# Designing a minibinder for the exodeoxyribonuclease 7 small subunit

The target is the exodeoxyribonuclease 7 small subunit from Selenomonadales.

Target sequence: MNKKSMNKMSFEEAIKKLEEIVKHLERGELTLDESLTQFSEGIALSQHCLARLENAEQQIDKMLREEEGTIIEKPLQLQEDAKC

Starting binder: MSIEEIKERLAEKAEEADEIIAELNEVFKIIEKLPEDPREKLEDVLDELYDNVVEIADRIADMIDALDEMERRS

Co-folded model of the target and the binder:
Amino acid sequence: MNKKSMNKMSFEEAIKKLEEIVKHLERGELTLDESLTQFSEGIALSQHCLARLENAEQQIDKMLREEEGTIIEKPLQLQEDAKC
Amino acid sequence: MSIEEIKERLAEKAEEADEIIAELNEVFKIIEKLPEDPREKLEDVLDELYDNVVEIADRIADMIDALDEMERRS
């Protein structure tokens, strides 16, 4: 079971958190232990992003086979509205 | 909805991934200056994170290419 609080996290939100973590590492203010923790969180976020992309890849595969008359019930979406 | 809109949103996400990759290269430069023991430990996790973000960018690019091909066939 890979359910975590980030199960609800959108791809865009995960990417933003990942960027924040990397910027934090860039500042060089963290101890070794803090840096390892930040890298571990970054890796988990990157894996979450990859899982979200897998769904999008499947939707695109369906669209590529549309020439065979397959009906697509929902269009592909990766963004969240109004999250500025 | 439209393929064009989807490609635009994917391109934005690819740019964000590319920016993270550039920032990780800067982190690598900082880590290179560390003593050998902490440097080796941090390089391992940096390499894993870097590889994952590169894979994110590659998969987004592949999706954009697939959508481009779809438009050319229609």

Every structure and binding outcome here is predicted by computation, not measured.

## Round 1

The binder changes E to G at position 16, R to P at 59 and M to Q at 70. Predicted binding is far weaker, and the starting sequence remains the working design.

The old residues touched target I15, E57 and L64, respectively, with R59 forming a salt bridge. The variant has no reliable placement. Glycine and proline both destabilize helices, a plausible cause, though no change is isolated.

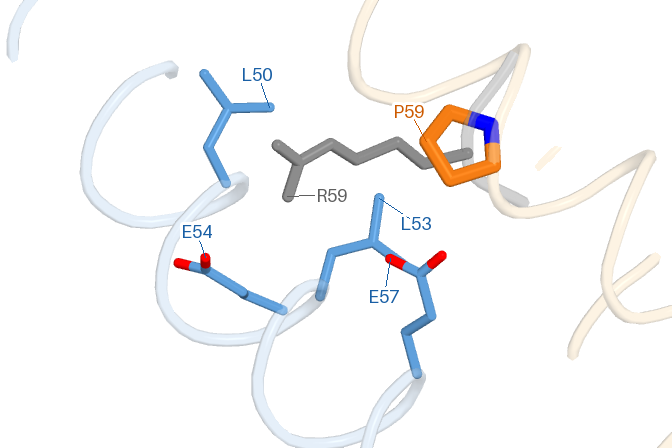
R59P near target L50, L53, E54 and E57, with the old side chain gray, the new one orange and target residues blue. These views use one predicted model apiece and draw its polar contacts as dashes; only those that persist from model to model count as bonds in the text.

## Round 2

S to Q at position 74 leaves predicted binding essentially unchanged and is not kept.

The binder's terminal serine had no stable contact, and the longer glutamine only grazes target E67.

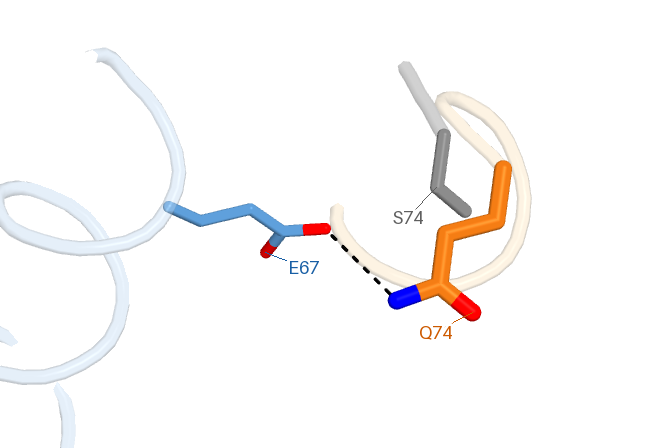
S74Q beside target E67.

## Round 3

This round combines E to L at position 23, R to V at 59 and L to R at 67. The modelled interaction gets much weaker, and all are dropped.

No dependable complex emerges. Binder E23 sat near acidic target E19 and E26, so its removal looks harmless. Losing the salt bridge to target E57, or putting charge where leucine met target I60, seems more costly.

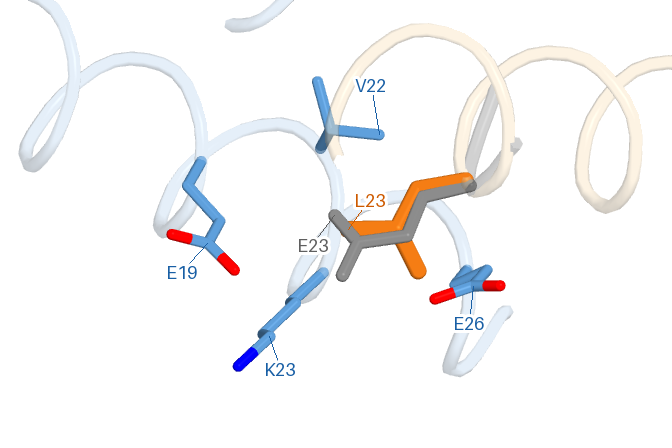
E23L, overlaid on the earlier design's pose, with target E19, V22, K23 and E26.

## Round 4

I to R at position 60 is computed to be strongly unfavorable and is discarded.

The isoleucine, in the binder's second helix, rested against target L53. With arginine, the binder's placement becomes uncertain, probably because this hydrophobic spot cannot accommodate a long, charged side chain.

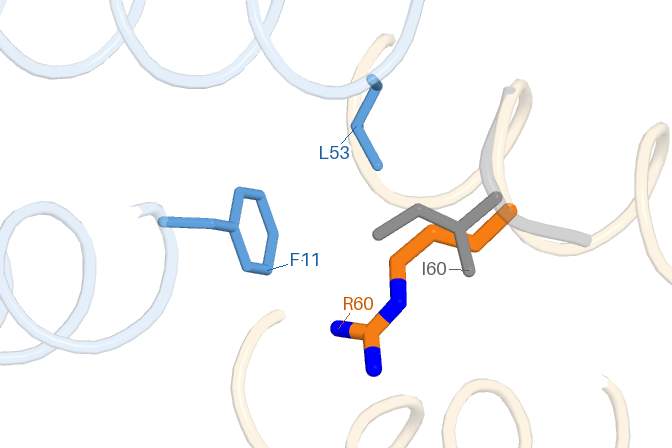
I60R with target F11 and L53.

## Round 5

With A to E at position 66, predicted binding is much weaker, so alanine stays.

Alanine made no lasting contact, while glutamate brushes target I60 and L64. Such slight contact hardly explains the loss, although a charge beside hydrophobic residues may be costly.

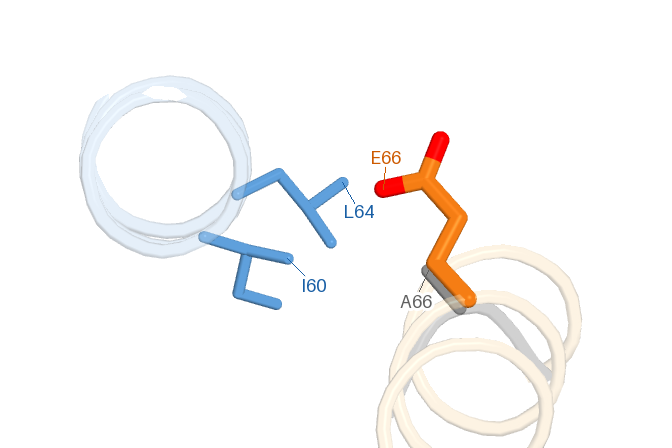
A66E near target I60 and L64.

## Round 6

E to R at position 16 makes the modelled interaction stronger, and this becomes the working design.

The arginine, in the binder's first helix, retains the contact with target I15 and adds a salt bridge to target E19. Reversing the charge likely suits this acidic neighbor.

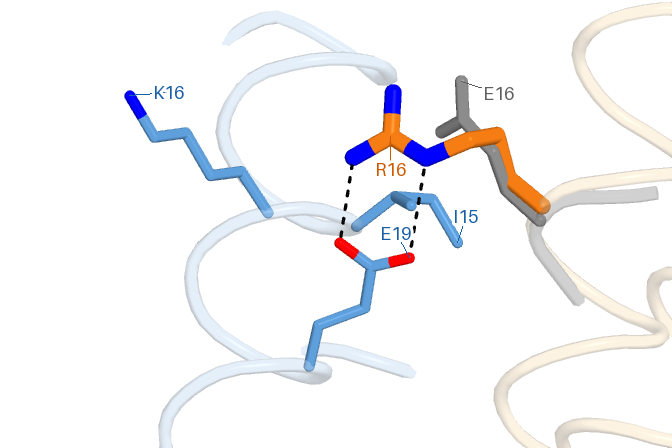
E16R with target I15, K16 and E19.

## Round 7

Next come V to I at position 27, I to Q at 30 and S to Q at 74. Predicted binding is stronger, and all three carry forward.

Binder I27 meets target L25 and E26, as valine did. Binder Q30 replaces packing against target E26 with a hydrogen bond to its backbone, and Q74 hydrogen-bonds to target E67. Since Q74 alone did little earlier, the other changes probably matter, but their shares are unknown.

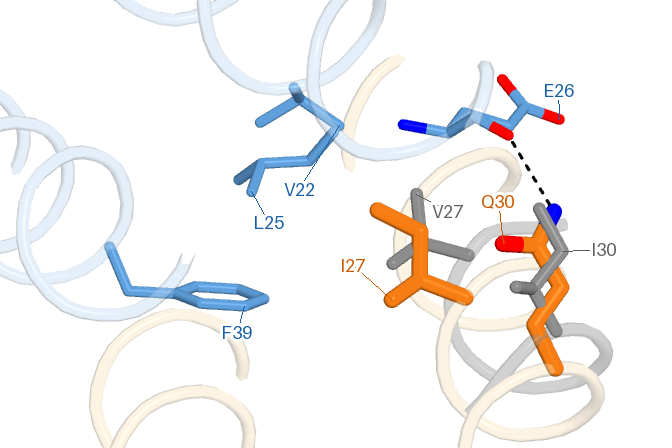
V27I and I30Q with target V22, L25, E26 and F39.

## Round 8

Changing I to V at position 3, K to L at 13 and P to I at 38 is computed to be unfavorable. None is kept.

Position 3 still skims target M63, and position 38 still meets target L32. Binder L13 touches target F11 and E12 but loses lysine's salt bridge to the latter. That is a visible difference, not an established cause.

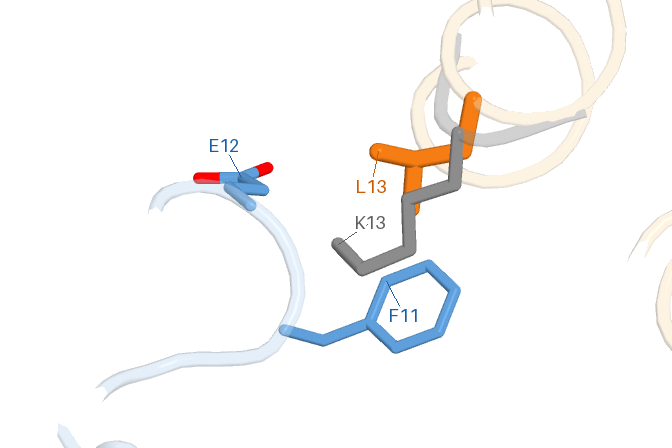
K13L beside target F11 and E12.

## Round 9

After I to F at position 56 and R to Q at 59, the modelled interaction gets far weaker. The working design stands.

Binder I56 nestled among target F11, S46, C49, L50 and L53, and the variant has no trustworthy pose. Phenylalanine may overfill that pocket, while glutamine cannot form a salt bridge with target E57. Every replacement of binder R59 has accompanied a large loss, though always alongside other changes.

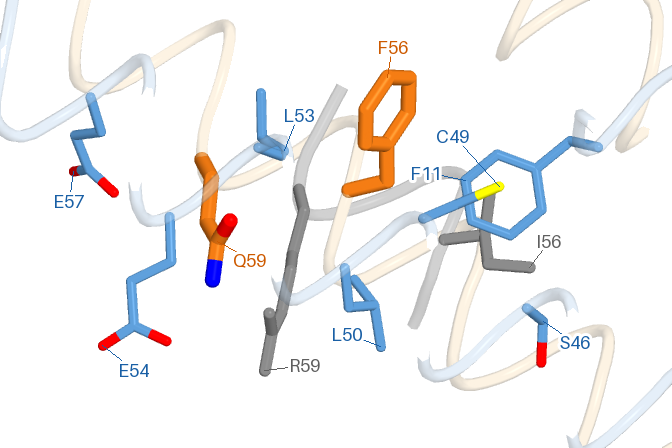
I56F and R59Q with target F11, S46, C49, L50, L53, E54 and E57.

## Round 10

E to Y at position 12 and M to I at 70 give stronger predicted binding, and both join the working design.

Position 12 has no consistent target contact before or after. Binder I70 lies against target M63 and L64, as methionine did. Elsewhere, binder R59 gains a hydrogen bond to the backbone of target L50. These contacts do not reveal which change helps.

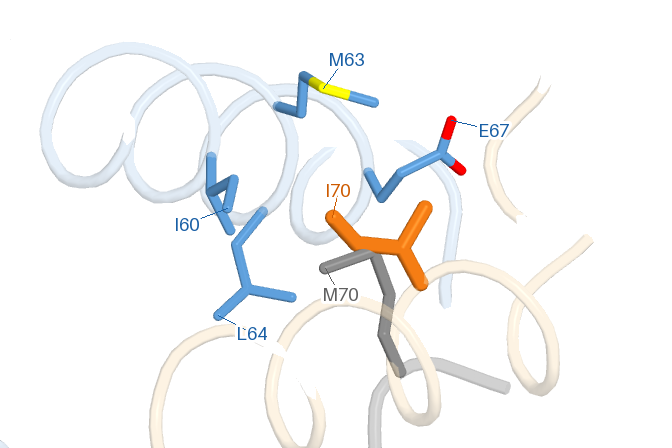
M70I with target I60, M63, L64 and E67.

## Round 11

M to S at position 63 weakens the modelled interaction, so methionine stays.

It spanned target L53, A56, E57 and I60, whereas serine only just reaches the last two. A small polar residue apparently leaves this largely hydrophobic surface uncovered.

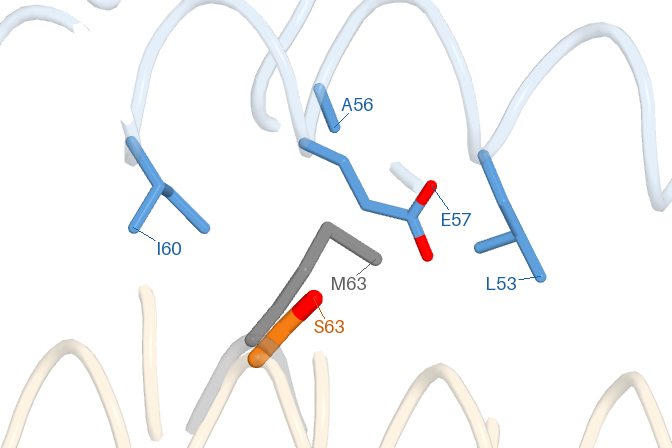
M63S with target L53, A56, E57 and I60.

## Round 12

Predicted binding holds about level with I to Q at position 6 and I to L at 20. Neither is adopted.

Position 6 is not engaged with the target in either form. Binder L20 keeps isoleucine's contacts with target I15, L18 and E19 and adds V22, suggesting that either hydrophobic shape fits.

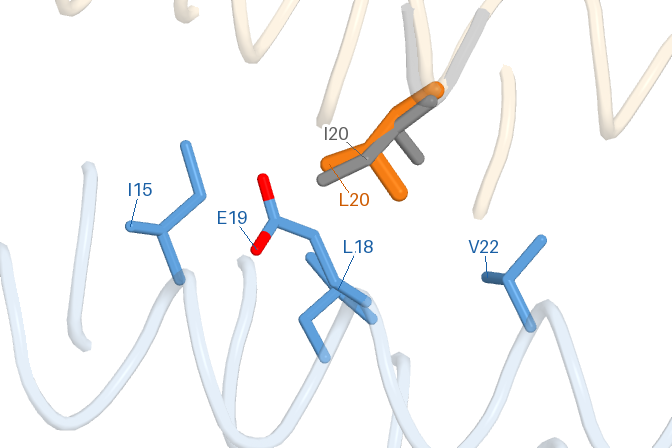
I20L with target I15, L18, E19 and V22.

## Round 13

K to Y at position 13 is computed to be roughly neutral, and lysine is retained.

Tyrosine lies against target F11 and E12, giving up the salt bridge to E12. That bridge therefore seems dispensable, at least with a ring in its place, and is a doubtful explanation for round 8.

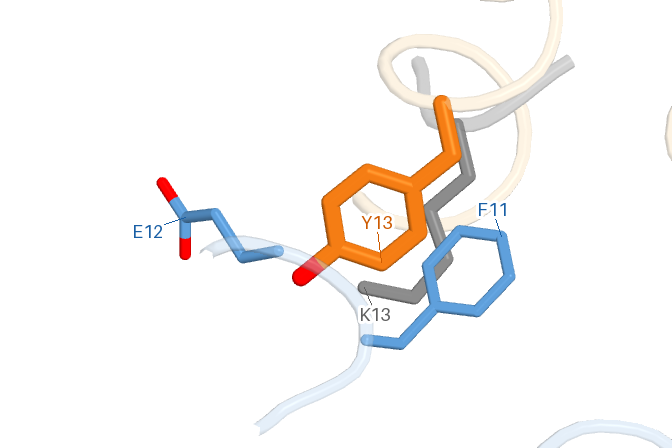
K13Y beside target F11 and E12.

## Round 14

The changes are R to H at position 16, E to K at 23 and L to A at 67. Predicted binding is weaker, and they are set aside.

Binder K23 turns repulsion from target E26 into a salt bridge. However, binder H16 offers target E19 a hydrogen bond instead of a salt bridge, and A67 loses contact with target I60. These losses may outweigh the new charge pair.

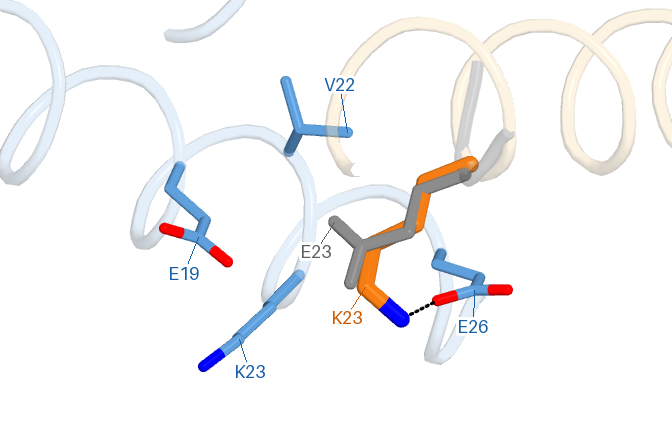
E23K with target E19, V22, K23 and E26.

## Round 15

Alone, I to Q at position 6 leaves the modelled interaction about the same and is not kept.

Neither side chain holds a target contact, which fits the indifference seen in round 12.

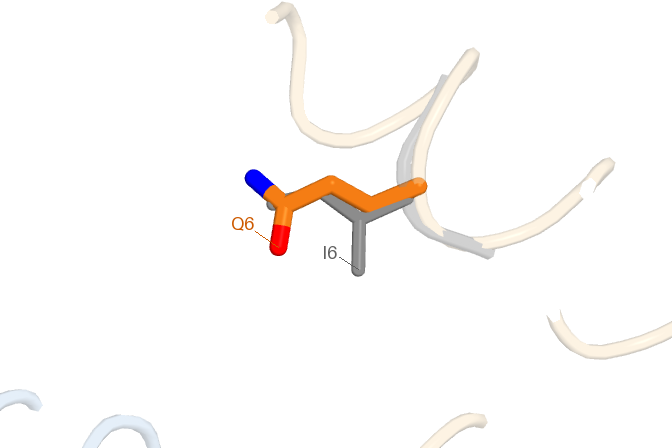
I6Q, with no target residue near enough to draw.

## Round 16

L to V at position 46 makes little difference to predicted binding, and leucine remains.

Both residues touch target F39, so the smaller hydrophobic side chain appears sufficient.

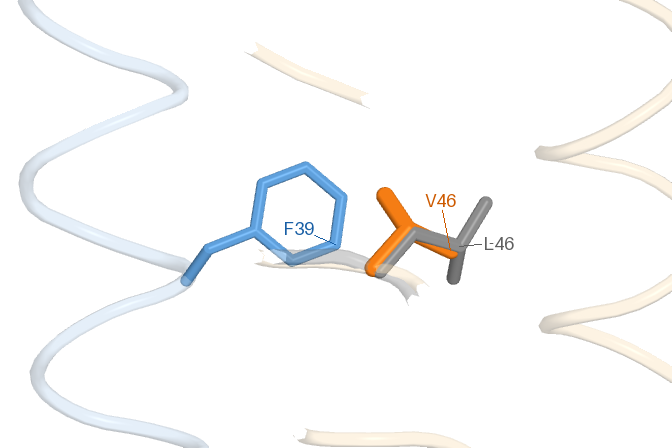
L46V beside target F39.

## The best design and what the target wants

The best design comes from round 10, with a confidently modelled interface and far stronger predicted binding than the start. It carries Y12, R16, I27, Q30, I70 and Q74.

Final binder: MSIEEIKERLAYKAERADEIIAELNEIFKQIEKLPEDPREKLEDVLDELYDNVVEIADRIADMIDALDEIERRQ

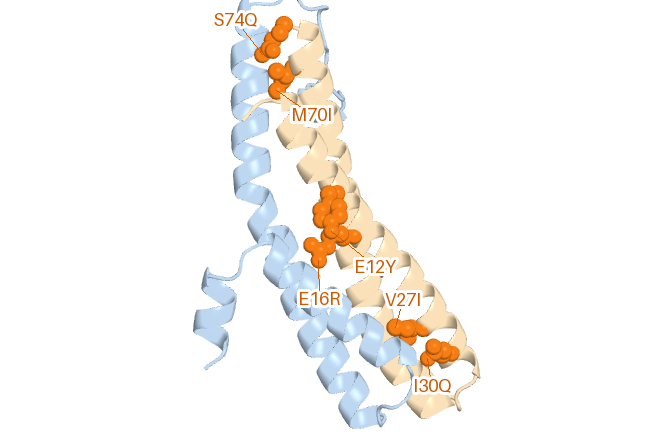
The final complex, with the target pale blue, the binder pale orange and side chains that differ from the start as orange spheres.

The predictions favor hydrophobic coverage of the target's helices. Binder I20 and I27 cover the stretch from target I15 to L25, and binder L42, V45, L46 and L49 surround target F39. Binder I56 fills the pocket by target F11, while I60, M63, L67 and I70 follow the surface from target L53 to L64. Of these, positions 60 and 63 have direct support from single changes, and 20 and 46 tolerate similar residues.

Among polar contacts, the predictions favor arginine at binder position 16 facing target E19 and, less certainly, at 59 facing target E57. Binder Q30 and N52 supply hydrogen bonds to the backbone of target E26 and to target S46.

They disfavor arginine at binder position 60, serine at 63 and glutamate at 66. Helix breakers, a bulky ring at 56 and loss of leucine at 67 are also suspect, though tested only in combination.